# A nanobody on a lipo-like protein from Erythrobacteraceae

The nanobody covered a surface of short strands and adjoining loops on a lipo-like protein from Erythrobacteraceae. Hydrophobic side chains lay there among arginines and exposed backbone, so the site offered both greasy and polar partners.

Target sequence: MHRSYSAMLLAIGLAACSTSSGGGGSTAGHVTLEGTVAYRERIALVPDAVITVQIRDVSLQDAPSVTIASTEFKSEGRQVPIPFSLKYDPAKIEPRRTYSVFARIDDSGGRMLWITDTHNPLPPPGQSIALNLVSANR

Starting nanobody: QVQLVQSGGGLVQAGGSLRLSCAASVRGFNILQMGWYRQAPGKQRELVADINSGGSTNYADSGKGRFTISRDNAKNTVYLQMNRLKPEDTAVYYCHALVLGRILTDAWGQGTQVTVSS

Here is the predicted structure of the unmutated complex.
Amino acid sequence: MHRSYSAMLLAIGLAACSTSSGGGGSTAGHVTLEGTVAYRERIALVPDAVITVQIRDVSLQDAPSVTIASTEFKSEGRQVPIPFSLKYDPAKIEPRRTYSVFARIDDSGGRMLWITDTHNPLPPPGQSIALNLVSANR
Amino acid sequence: QVQLVQSGGGLVQAGGSLRLSCAASVRGFNILQMGWYRQAPGKQRELVADINSGGSTNYADSGKGRFTISRDNAKNTVYLQMNRLKPEDTAVYYCHALVLGRILTDAWGQGTQVTVSS
């Protein structure tokens, strides 16, 4: 029988303690950050734009920030606000460090069009975030 | 704080060439994009060229085909090779960087004069 080994959740505390409940390990207990990217300008997004969303460790002021998790996807003709999902390992989130959510939108040739310019704190698990982007042109 | 230190510039005859350099004098920052702007007397500052950390370049029409931007990531230095210079290229040239720390900031160089005599 290929029943889950969690099937050893025996009727008495015996089933709960004996076998399948050993799932306290480093399994992919991934957390999903849900959110949107948008900008306030009334400018249509090119249909083949590339959206990148990252969680970055920004704790060190004198060192480059470190990417903790990243996702990249195409706009596929959508206009802002565009939803995203970004999975990350909560074990990489340390209590004394500072994490920011960064996003950018590029054209298909890699030119930056839109980018986050403020600190967007990583919300607690289960909470979503709306990212406001500004033009990368100066 | 990221500081940008420019070098190059000066006086050159029409048809000549100049190479501008700009180095970020501090380390420890994500420099997402570097580039060059210019401002001629009585005109607004305008983009000349930029290059992002992935090597993607963008050129304003005024210098396209004559100017080449390049980047040395090991030195955090950007270069602008300007060929076939025209009197209309006379301006103060400013280095610019988009710097990502906790927030995105702009850094500007001190400016260098380029004068093209006819």

Residues are numbered sequentially along each chain, not by an antibody scheme. All structures and binding effects here were computed, and only experiment could confirm them. Each mutant was made from, and compared with, the best design so far, called the reference.

## CDR1, CDR2 and the flanks of CDR3

R27->I + L32->F + S56->A on the binder sent predicted binding far below the reference, leaving no reliable pose. Binder R27 had only grazed target D62, but L32 had rested on target F102 and M112, and binder S56 had hydrogen-bonded to the backbone of target G109. Alanine cannot make that side-chain bond and phenylalanine needs more room than leucine, though neither could be singled out.

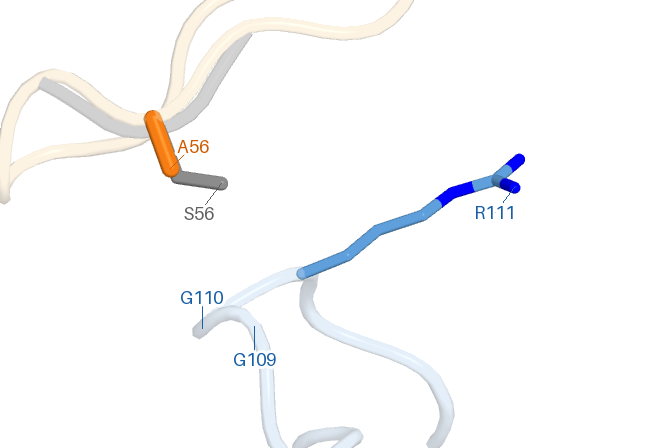
S56->A, overlaid on the earlier pose near target G109, G110 and R111, with the old side chain gray, the new one orange and target residues blue. Each close-up shows one of several predicted models, with close polar atoms joined by dashes; the text counts only contacts that most of the models share.

Incorporating G28->A + L32->K + L98->I was predicted to reduce affinity sharply, and the complex could not be placed with confidence. Binder G28 had skimmed the target's Q61–P64 loop, and L98, in CDR3, had lain against target R138. Lysine at binder position 32 brought a charge to a hydrophobic contact with target F102 and M112, a plausible but unisolated cause.

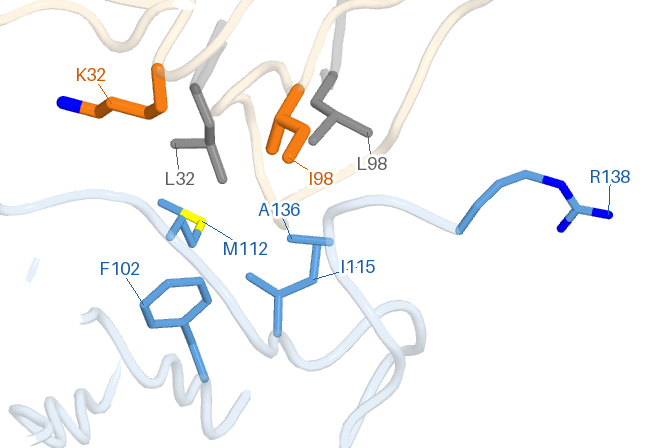
L32->K + L98->I, with target F102, M112, I115, A136 and R138.

The F29->Y + N52->L + L104->F variant was predicted to bind far less strongly, and the model settled on no convincing arrangement. Binder F29 had made only glancing contact. N52 had hydrogen-bonded to the backbone of target G110, which a leucine side chain cannot do. Binder L104 had packed on target I115 and D117 and paired backbones with D117, a fit that a rigid ring may have disturbed.

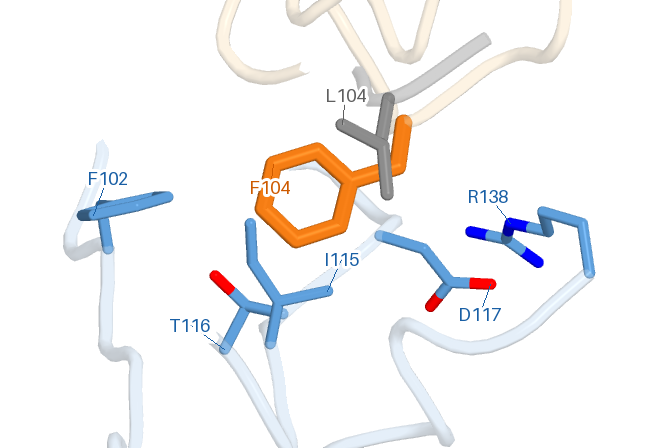
L104->F, overlaid on the earlier pose among target F102, I115, T116, D117 and R138.

N58->W was practically indistinguishable from the reference in computed affinity. Both side chains at this CDR2 position packed on target R111, and binder D50 gained a salt bridge to the same arginine. An indole suits the flat face of an arginine, but the new contacts brought no evident advantage, and the edit was not kept.

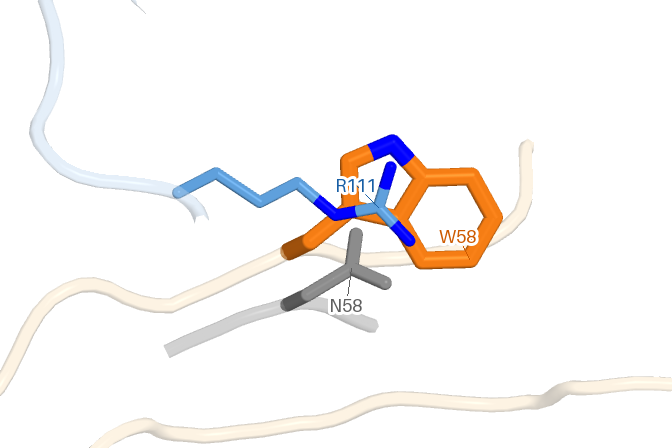
N58->W beside target R111.

The S56->T + R102->G mutation compromised predicted affinity for the target. Threonine, in CDR2, exchanged the hydrogen bond to target G109 for packing on G110 and R111. In CDR3, binder R102 had lain across target V58, T98 and H119, whereas glycine scarcely reached V58 and S100. Losing that long side chain was a likely cost, although the two edits were not separated.

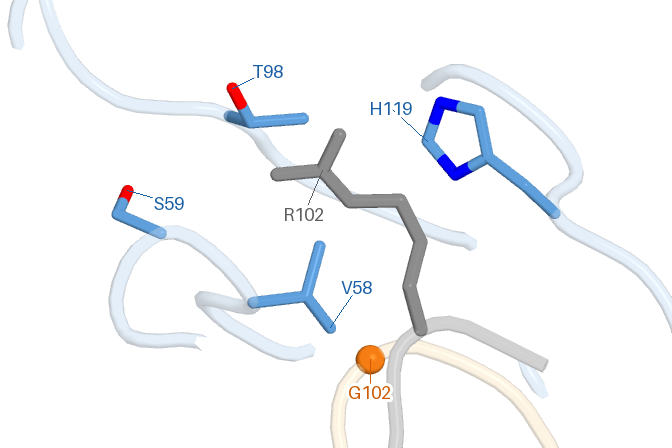
R102->G, with target V58, S59, T98 and H119.

## The CDR3 tip and the neighbouring loops

With Q33->N + L100->R + I103->D on the binder, predicted binding fell steeply and no dependable pose remained. Binder Q33 had packed on target M112, L100 on target R56 and F102, and I103 on target T118 and H119. The edits shortened the first side chain and charged the other two. An arginine facing target R56 may have been repelled.

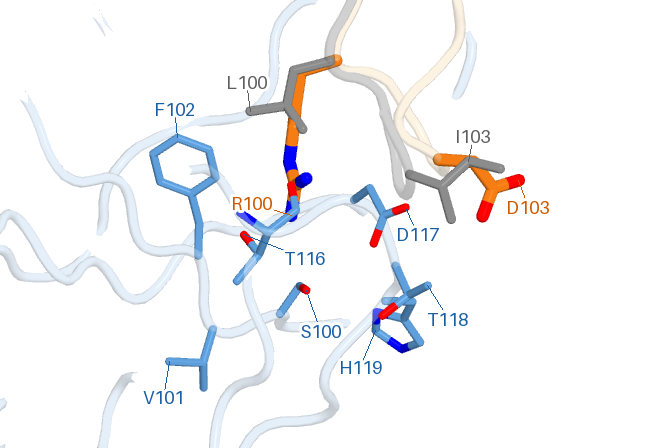
L100->R + I103->D, overlaid on the earlier pose with target S100–F102 and T116–H119.

Incorporating N30->K + S56->K was expected to cut affinity severely, with the binding mode left unresolved. Binder N30 had sat at the fringe of target R56, P64 and S65, while binder S56 had bonded to target G109. Both lysines thus added positive charge in the neighbourhood of target arginines, R56 and R111, which suggested an electrostatic penalty.

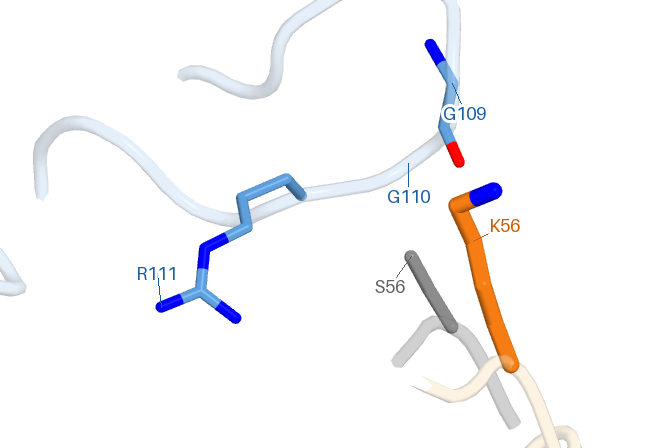
S56->K near target G109, G110 and R111.

The F29->Y + N58->W + L100->E variant was predicted to bind more strongly, and it became the reference. Where leucine had packed on target R56 and F102, binder E100 formed a salt bridge with R56 and a hydrogen bond to S65. Binder Y29 only brushed target Q61 and D62, and W58 lay on target R111, again accompanied by the salt bridge from binder D50.

Elsewhere, binder Q33 and L98 reached target A136, while L32 lost target M112 and I103 lost H119. Since N58->W had been neutral alone, the new charge pair at position 100 was the most plausible source of the gain, though it was never tested by itself.

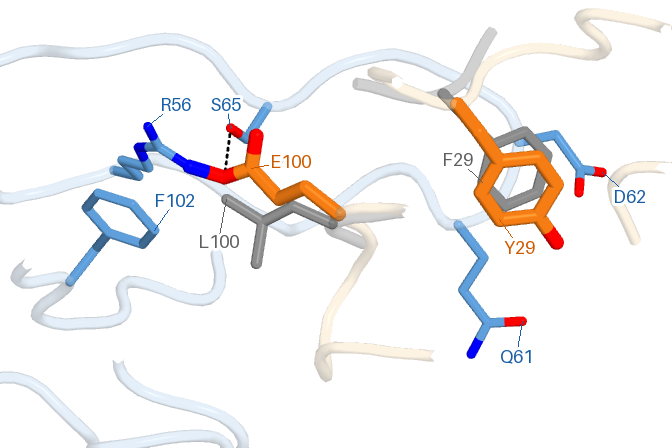
L100->E + F29->Y, with target R56, Q61, D62, S65 and F102.

N52->Y + L98->V was modelled as much looser than this reference and yielded no credible complex. Tyrosine put a large ring where binder N52 had bonded to the backbone of target G110, and valine shortened a side chain that had touched target A136 and R138. Crowding at one site or lost packing at the other could have been responsible.

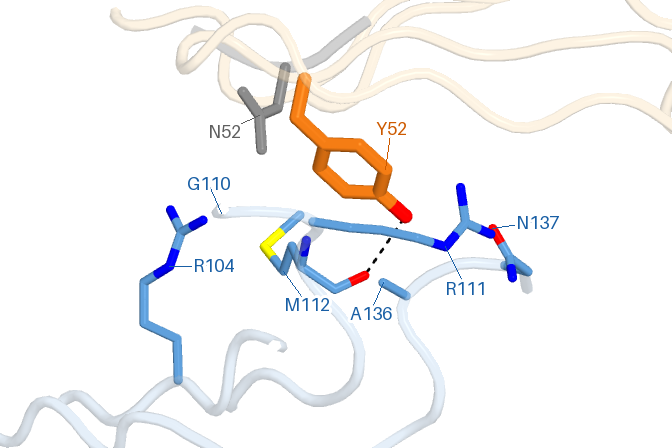
N52->Y, with target R104, G110, R111, M112, A136 and N137.

The E100->W + R102->I + L104->W mutation badly compromised modelled affinity, and the pose became uncertain. It removed the acid paired with target R56, along with binder R102, which by then hydrogen-bonded to the backbone of target V58 and S59. It also placed a bulky indole where leucine had fitted against target I115 and D117. The added hydrophobic surface apparently did not compensate.

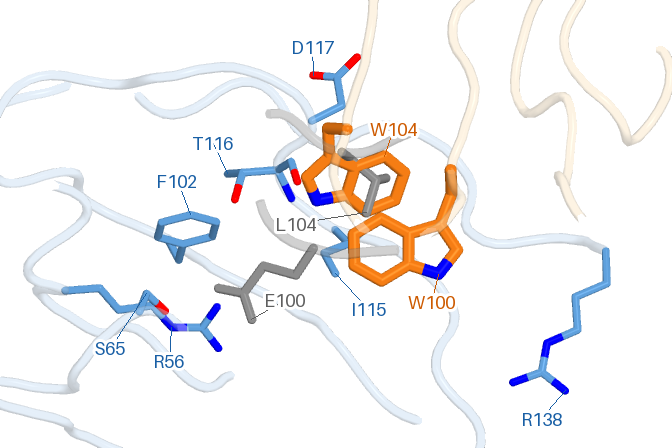
L104->W + E100->W, with target R56, S65, F102, I115, T116, D117 and R138.

## Around target M112, G109 and H119

L98->F + T105->D on the binder raised predicted binding, and both edits were carried forward. Leucine had touched target A136 and R138; phenylalanine kept those and extended to M112 and I115. Binder position 105 had no steady target contact before or after, so fuller hydrophobic packing by the ring was the likelier explanation.

The surroundings adjusted too. Binder Q33 moved its hydrogen bond from the backbone of target A136 to that of M112, D50 packed on target R111, and N52 bonded to target G109. Binder S56 let go of target G110 and R111.

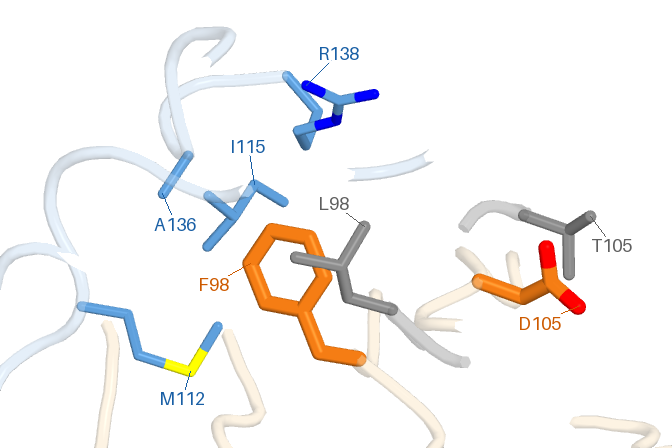
L98->F + T105->D, with target M112, I115, A136 and R138.

Incorporating S56->G did not appreciably alter predicted affinity, and the serine was retained. By this stage binder S56 merely brushed target G109, and glycine made no lasting contact. The side chain appeared dispensable in this background.

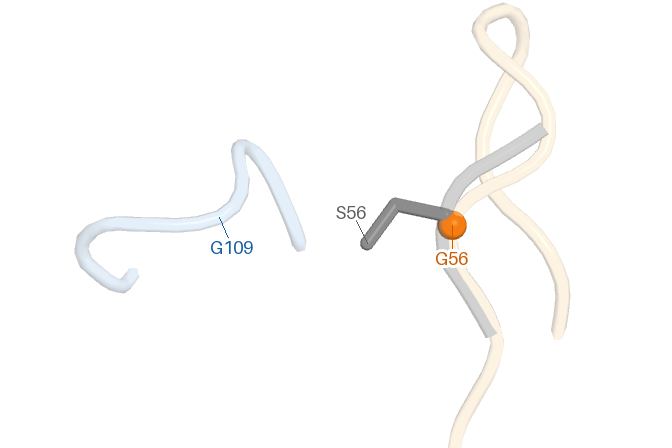
S56->G near target G109.

The W58->N + R102->P + I103->G variant was expected to bind much less strongly, and no trustworthy pose emerged. It withdrew the binder's indole from target R111, its arginine from target V58 and Q61, and its isoleucine from target T118. Proline restricts a backbone and glycine loosens it, so together they may also have reshaped CDR3.

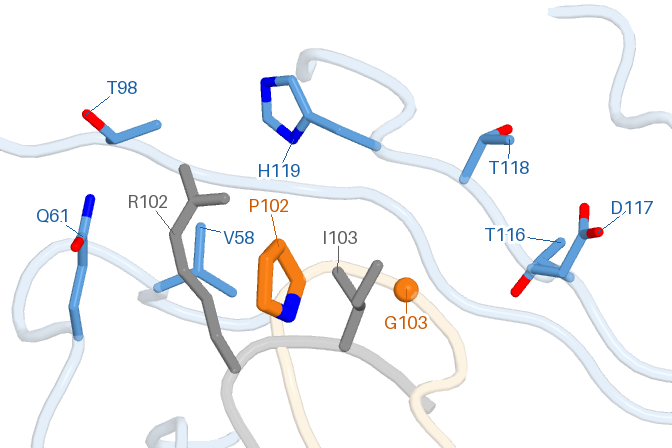
R102->P + I103->G, with target V58, Q61, T98 and T116–H119.

I103->L was predicted to be tighter than the reference and replaced it. Isoleucine had packed on target T118 alone, whereas leucine reached H119 as well. As a lone edit, it could be credited directly. The two side chains are equal in size, so branching farther from the backbone presumably gave the better fit.

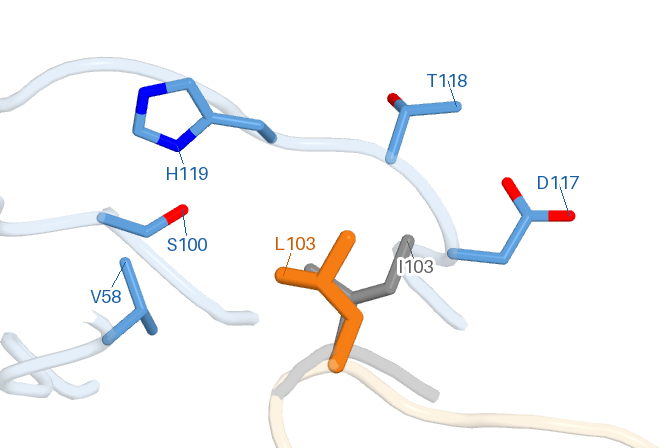
I103->L, with target V58, S100, D117, T118 and H119.

## The target's A136 patch and V58 loop

The F98->W + R102->N mutation lowered expected affinity for the target. Tryptophan kept the phenylalanine's partners and added a hydrogen bond to the backbone of target A136. Asparagine preserved the contacts with target V58 and Q61, added packing on L60 and paired backbones with A63.

However, binder Y29 lost its hydrogen bond to target D62 and its packing on P64, and binder Q33 left target R111. The local gains may have come at the expense of CDR1, but the contacts did not show which edit was at fault.

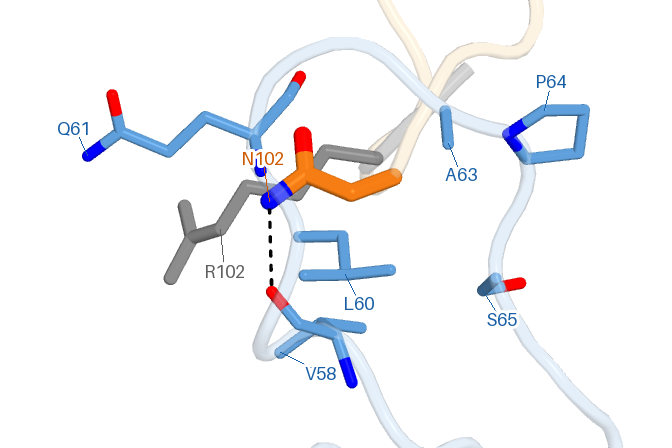
R102->N, with target V58, L60, Q61, A63, P64 and S65.

## The assembled interface

The best design carried F29->Y + N58->W + L98->F + L100->E + I103->L + T105->D. It was predicted to bind far better than the starting nanobody, with a confidently modelled interface.

Final nanobody: QVQLVQSGGGLVQAGGSLRLSCAASVRGYNILQMGWYRQAPGKQRELVADINSGGSTWYADSGKGRFTISRDNAKNTVYLQMNRLKPEDTAVYYCHAFVEGRLLDDAWGQGTQVTVSS

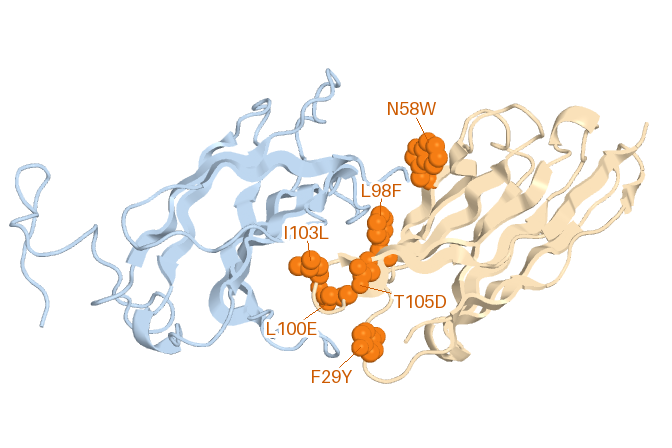
The whole final complex, with the target pale blue, the binder pale orange and side chains that differ from the start as orange spheres.

## What the target asked of a binder

The predictions favored an acid for each of three target arginines: binder E100 for R56, D50 for R111 and D106 for R138. Aromatic side chains lay alongside, with binder W58 on R111 and binder Y37, H96 and W108 on R138.

Hydrophobic packing was best served by phenylalanine at binder position 98, spanning target M112, I115, A136 and R138, and by leucine at 103, against target T118 and H119. Binder L32 on target M112, and binder L104 on target F102 and I115, completed it. Binder Y29, Q33, N52 and R102 supplied hydrogen bonds to exposed target backbone, while binder S56 could be spared by the end.

The predictions argued against added positive charge near the target's arginines, hydrophobic replacements for binder N52, aromatic bulk at binder 104 and loss of binder R102. Those edits were all made in combination with others, so they stood as cautions rather than isolated effects.